Client: The target is toxin Y4kP from Hyphomicrobiales: MSRKRIRWTKRALRRLDEIGAHIEKDNPEAAARVIARIVTAAEHLAEQPAMGRIGRIKATRELVLVDIPYIVPYRINGDTVEIVTVMHAAQRWPQTL

The starting antibody Fv, numbered sequentially along each chain, is: VH: EVTLKESGPALVKPTQTLTLTCTFSGFSLSTLGMGVGWIRQPPGKALEWLANIYKLDVKFYNPSLKNRLTISKDTSKNQVVLTMTNMDPVDTATYYCARISIDDPPVWGQGTMVTVSS VL: DIQMTQSPSSLSASVGDRVTITCLASEDIDGDLAWYQQKPGKAPKLLIYAASKLASGVPSRFSGSGSGTDYTLTISSLQPEDFATYYCQQDYLYTWTFGGGTKVEIK

Consultant: All structures and outcomes here are computed predictions, untested by experiment.

Client: Does alanine in place of VH Lys55, with tryptophan in place of VH Phe60, strengthen binding?

Consultant: No, predicted binding gets far weaker. Alanine cannot keep Lys55's salt bridge to target Glu24, and tryptophan may crowd target Trp8 and Leu13, where Phe60 rests. The mutant has no reliable pose, so both explanations are inferences.

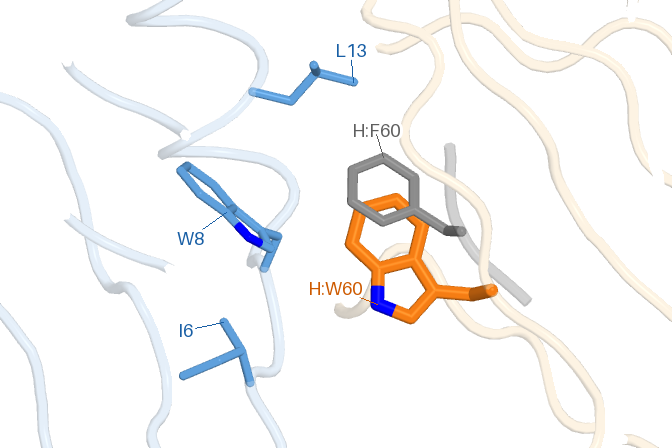
Tryptophan in place of VH Phe60, with the old side chain gray, the new one orange, and target Ile6, Trp8 and Leu13 blue. Throughout, dashed lines are the polar contacts of just the one model drawn; the text goes by what most predictions agree on, which may be fewer bonds.

Client: Is the target held more firmly with valine in place of VH Phe60 and histidine in place of VL Leu93?

Consultant: No, much less firmly, by prediction. Valine may be too short to reach target Trp8 and Leu13, while histidine replaces a leucine lying against target Arg7. The new contacts are uncertain.

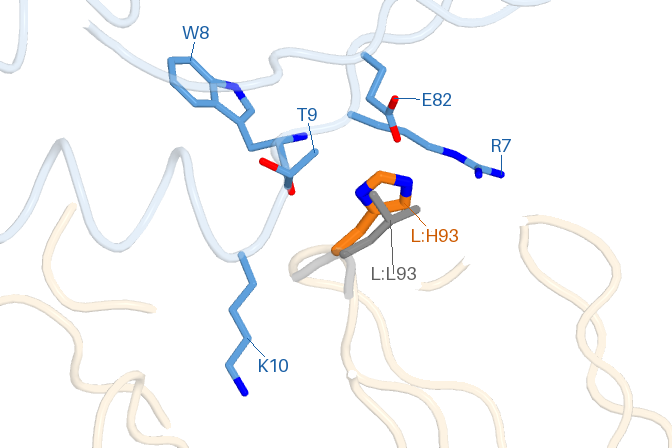
Histidine in place of VL Leu93, near target Arg7, Trp8 and Thr9.

Client: Is binding lower or higher with aspartate in place of VH Leu56 and glutamate in place of VL Asp91?

Consultant: Far lower, as modelled, with no dependable pose. A charge may be unwelcome where Leu56 meets hydrophobic target Ile35, and lengthening Asp91 could misalign its salt bridge to target Lys10.

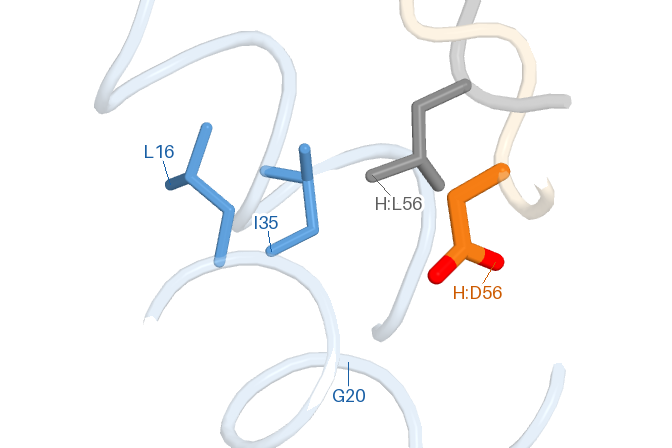
Aspartate in place of VH Leu56, near target Leu16, Gly20 and Ile35.

Client: Would tryptophans in place of VL Asp32 and VL Tyr92 be an upgrade?

Consultant: No, a large predicted downgrade. Asp32 pairs with target Lys10, and Tyr92 hydrogen-bonds to target Glu82. The tryptophans cannot be placed with confidence, but they remove a charge and a hydroxyl while adding bulk.

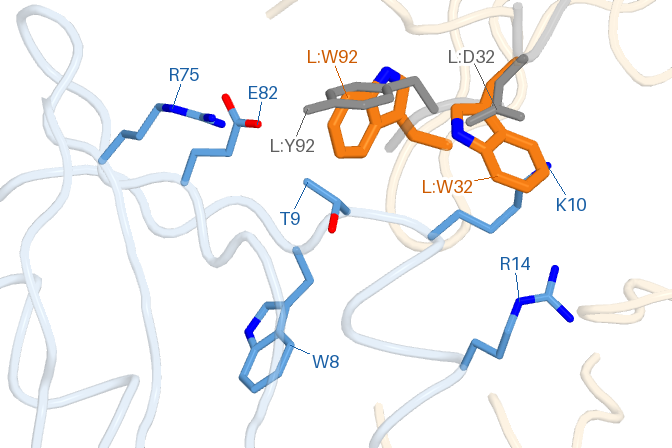
Tryptophans in place of VL Asp32 and Tyr92, overlaid on the earlier pose near target Thr9, Lys10 and Glu82.

Client: Gain, loss or neutral: lysines in place of VH Phe60 and VL Glu27?

Consultant: A large computed loss. The pose is unresolved, but one lysine presumably brings charge to target Trp8 and Leu13, while the other may repel target Arg7, formerly Glu27's salt-bridge partner.

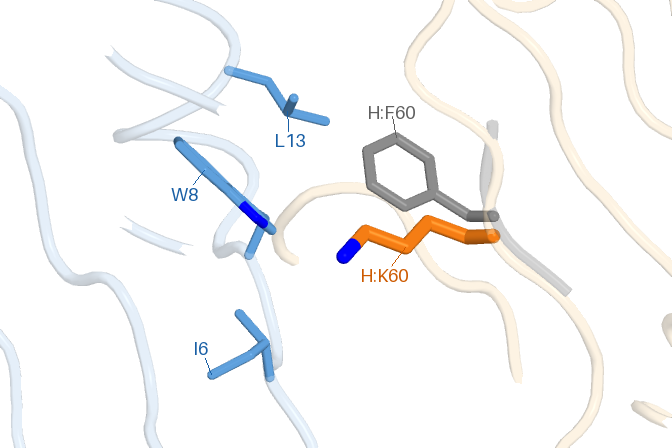
Lysine in place of VH Phe60, overlaid on the earlier pose near target Trp8 and Leu13.

Client: My colleague thinks arginine in place of VH Tyr54, with tryptophan in place of VL Asp32, weakens binding. Does it?

Consultant: Yes, predicted binding is weaker. Tyr54 has no consistent target contact, whereas Asp32 bridges to target Lys10. Losing that bridge may matter, though with paired mutations and no trustworthy pose the cause stays open.

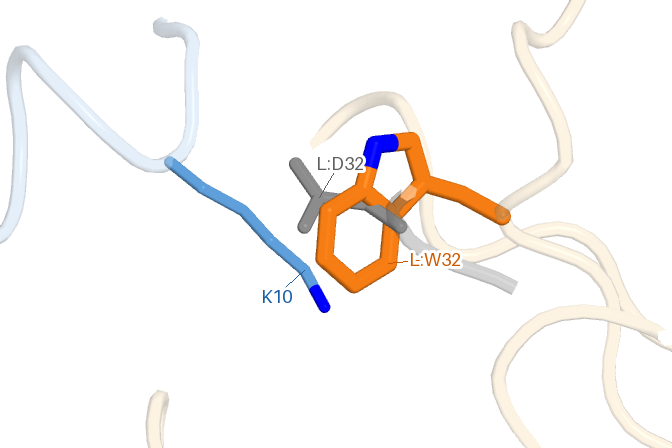
Tryptophan in place of VL Asp32, near target Lys10.

Client: Does glutamine in place of VL Tyr92, with tryptophan in place of VL Tyr94, strengthen binding?

Consultant: No, it is predicted to weaken greatly. These CDR-L3 tyrosines make backbone hydrogen bonds to target Lys10 and Trp8, respectively. Their rings may steady that pairing, though the mutant's arrangement is unclear.

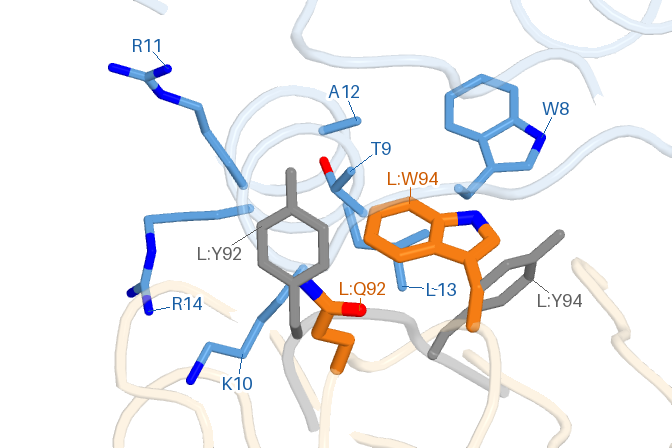
Glutamine in place of VL Tyr92 and tryptophan in place of VL Tyr94, overlaid on the earlier pose near target Trp8, Lys10 and Leu13.

Client: Is the grip firmer with aspartate in place of VH Leu32 and phenylalanine in place of VL Tyr94?

Consultant: No, the expected grip is far looser, and the pose uncertain. Leu32 lies against target Asp17, which would probably repel another aspartate. Phenylalanine retains the ring that meets target Leu13 but lacks the hydroxyl.

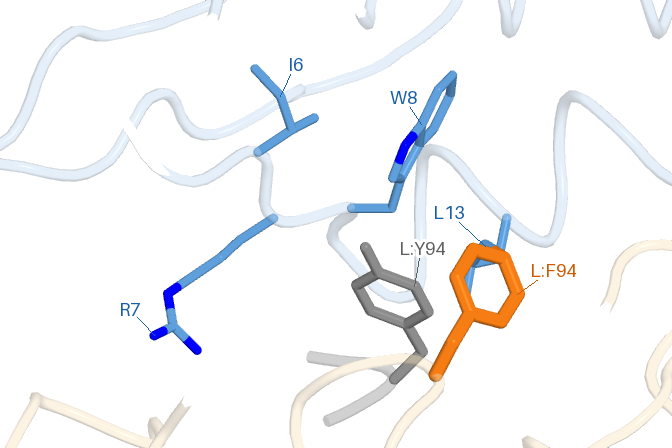
Phenylalanine in place of VL Tyr94, near target Trp8 and Leu13.

Client: Is binding lower or higher with just asparagine in place of VH Leu32?

Consultant: Lower, by prediction, so the starting design remains the baseline. No clear pose emerges, but a short polar side chain may lose leucine's packing against target Asp17.

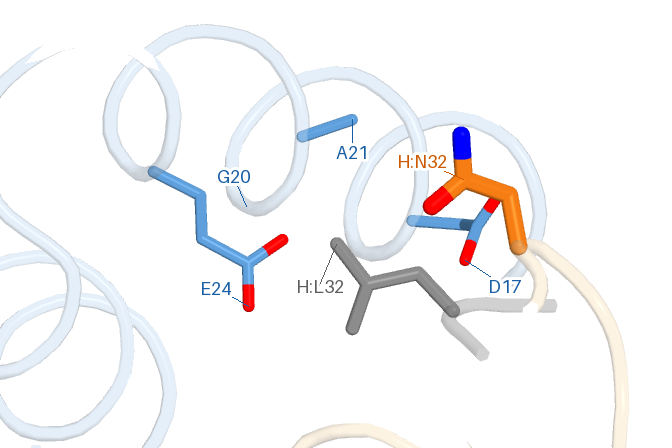
Asparagine in place of VH Leu32, near target Asp17 and Ala21.

Client: Suppose we put lysine in place of VH Leu32 and isoleucine in place of VL Leu93. An upgrade?

Consultant: Yes, a predicted upgrade, and both enter the baseline. Lysine rests on target Ala21 instead of Asp17, and its charge may suit this acidic stretch of helix. Isoleucine keeps target Arg7 and adds Trp8 and Thr9, although VL Tyr92 lets go of target Glu82. Either mutation could be responsible.

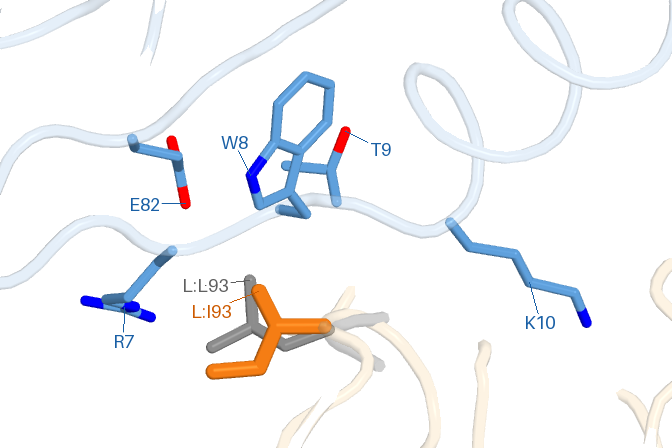
Isoleucine in place of VL Leu93, near target Arg7, Trp8 and Thr9.

Client: How would you label alanine in place of VL Tyr92: gain, loss or neutral?

Consultant: A large modelled loss. Tyrosine covers target Thr9 and bonds to the backbone of target Lys10, while alanine only grazes that stretch. The ring probably helps hold the backbones together.

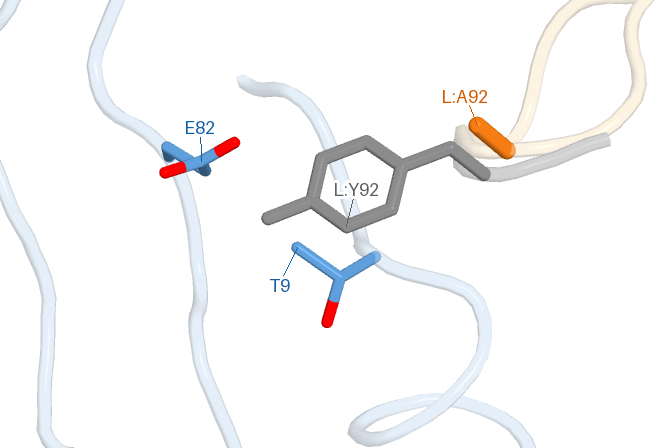
Alanine in place of VL Tyr92, near target Thr9 and Glu82.

Client: Is phenylalanine in place of VH Ile102 worse than the baseline, as my colleague suspects?

Consultant: No, predicted binding is stronger, and the mutation is kept. This CDR-H3 position retains its backbone hydrogen bond to target Arg14 and its packing against Arg14 and Asp17, and now reaches target Leu13. The larger ring plausibly covers the helix better.

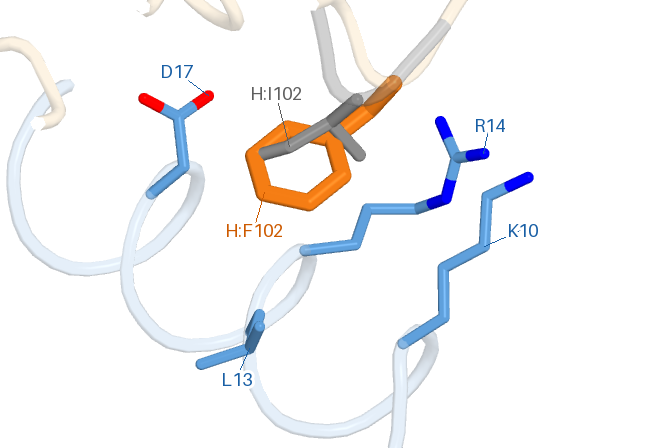
Phenylalanine in place of VH Ile102, near target Leu13, Arg14 and Asp17.

Client: Does glutamate in place of VL Asp32, with phenylalanine in place of VL Tyr94, strengthen binding?

Consultant: No, computed binding stays about the same, so neither is kept. Glutamate forms a salt bridge with target Lys10, which Asp32 only brushes in this baseline, and phenylalanine preserves the contacts with target Arg7 and Trp8. VL Tyr92 loses its recently restored bond to target Glu82, perhaps offsetting the bridge.

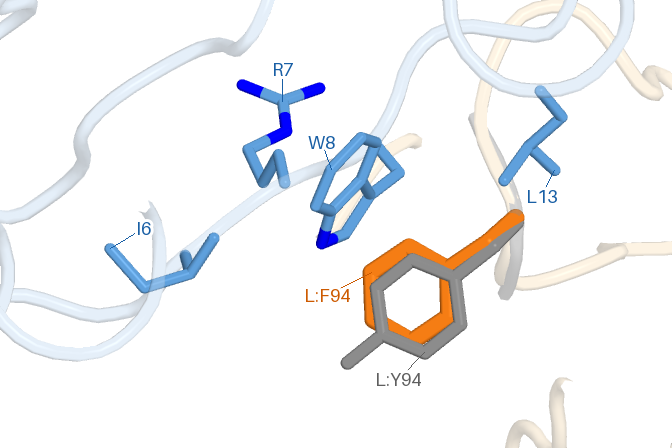
Phenylalanine in place of VL Tyr94, near target Arg7 and Trp8.

Client: I'm curious whether arginine in place of VH Lys55 holds the target more firmly.

Consultant: Yes, more firmly in the prediction, making this the baseline. Arginine keeps the salt bridge to target Glu24 and adds one to target Asp17, also hydrogen-bonding to that residue's backbone. Its broad charged tip seems suited to spanning both acids.

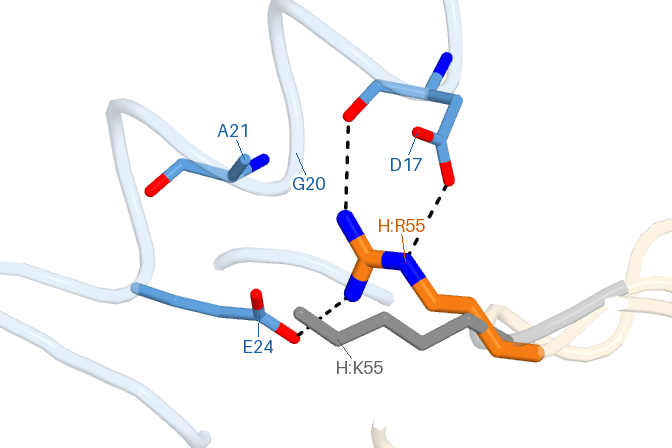
Arginine in place of VH Lys55, near target Asp17 and Glu24.

Client: Is binding lower or higher with lysine in place of VL Asp91?

Consultant: Far lower, as computed. The salt bridge to target Lys10 gives way to a glancing contact, probably through repulsion. VL Asp32 picks up a bridge to that target lysine, apparently without compensating.

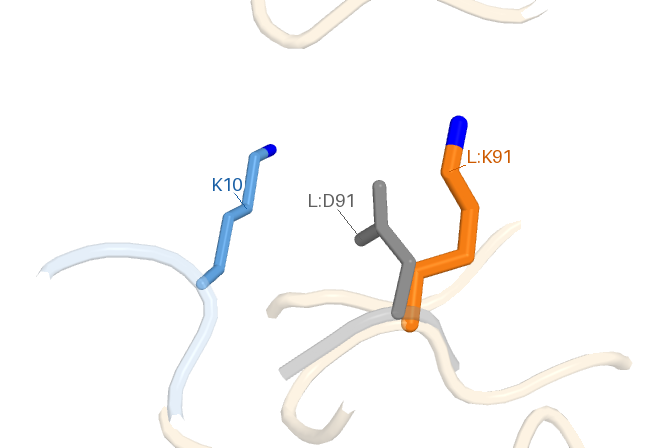
Lysine in place of VL Asp91, near target Lys10.

Client: Would aspartate in place of VL Ser52 be an upgrade?

Consultant: No, it is predicted to be a wash, and the baseline stands. Neither residue at this CDR-L2 position makes lasting contact with the target.

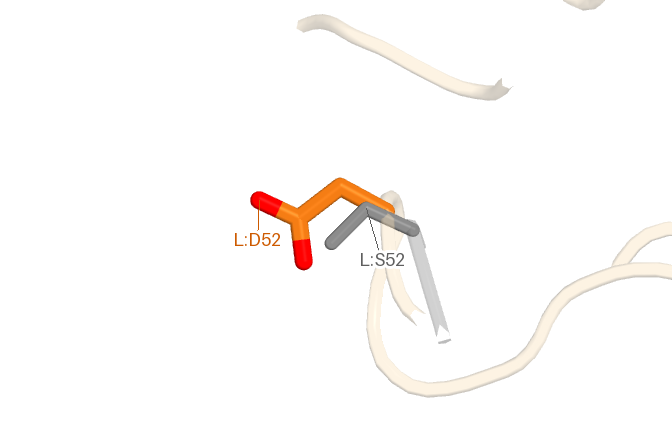
Aspartate in place of VL Ser52, with no target residue close enough to show.

Client: Is tyrosine in place of VH Leu56 a gain, a loss or neutral?

Consultant: Neutral for modelled binding, so leucine stays. Leucine touches target Gly20. Tyrosine also reaches target Ala31, Ala32 and Ile35, and hydrogen-bonds to Glu24 and the backbone of Gly20 and Ala21. The contacts do not explain why nothing is gained.

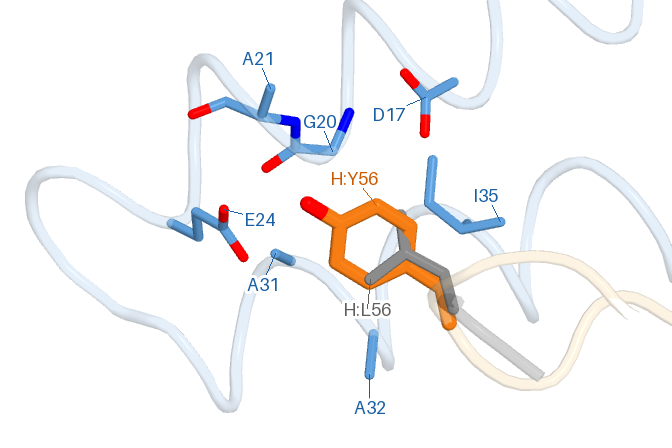
Tyrosine in place of VH Leu56, near target Gly20, Glu24 and Ile35.

Client: My colleague expects poorer binding with leucines in place of VH Tyr54 and VH Phe60. Is that so?

Consultant: No, predicted binding is stronger, and both are kept. Like the rings in the baseline, Leu54 meets target Leu13, and Leu60 meets target Trp8 and Leu13. Meanwhile VL Asp32 regains its bridge to target Lys10, and VL Tyr94 shifts its packing from target Arg7 and Trp8 to Lys10. The smaller side chains may let the interface settle better, but neither can be credited alone.

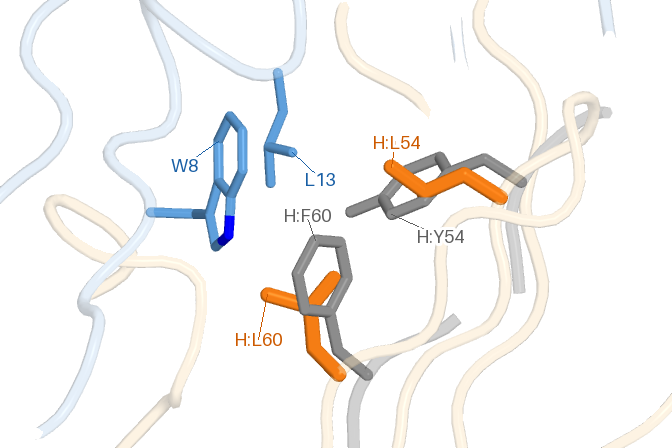
Leucines in place of VH Tyr54 and Phe60, near target Trp8 and Leu13.

Client: Which design is best overall?

Consultant: That last mutant, predicted to bind far better than the start. It carries VH Lys32, Leu54, Arg55, Leu60 and Phe102, plus VL Ile93: VH: EVTLKESGPALVKPTQTLTLTCTFSGFSLSTKGMGVGWIRQPPGKALEWLANILRLDVKLYNPSLKNRLTISKDTSKNQVVLTMTNMDPVDTATYYCARISFDDPPVWGQGTMVTVSS VL: DIQMTQSPSSLSASVGDRVTITCLASEDIDGDLAWYQQKPGKAPKLLIYAASKLASGVPSRFSGSGSGTDYTLTISSLQPEDFATYYCQQDYIYTWTFGGGTKVEIK

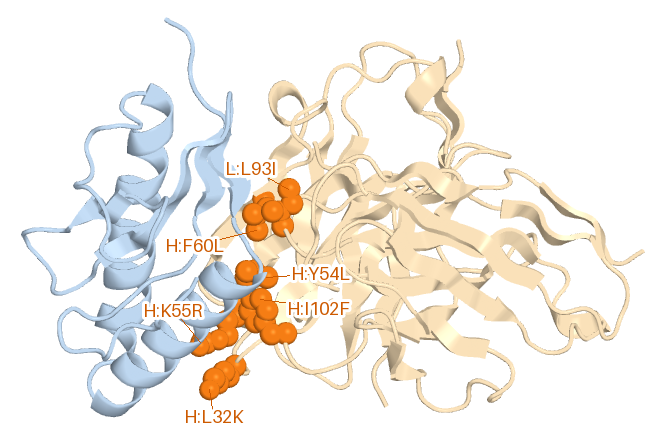
The final complex, with the target pale blue, the binder pale orange, and side chains that differ from the start as orange spheres.

Client: What does this target want from a binder?

Consultant: The predictions favor matched charges around a hydrophobic center. VH Arg55 spans target Asp17 and Glu24, with VH Lys32 nearby. Acids face the target's basic residues: VL Asp91 and Asp32 at Lys10, VL Glu27 at Arg7, and VH Asp103 at Arg14. Between them, VH Leu54, Leu60 and Phe102 gather around target Leu13, while VL Tyr92, Ile93 and Tyr94 line target Arg7 through Lys10, with the tyrosines pairing backbone to backbone.

The clearest things to avoid are a positive charge at VL 91, a tiny side chain at VL 92 and a short polar one at VH 32. Tryptophan at VL 32, and tryptophan, valine or lysine at VH 60, also fare poorly, though only seen alongside other mutations. Extra contacts alone, as at VH 56, need not improve predicted binding.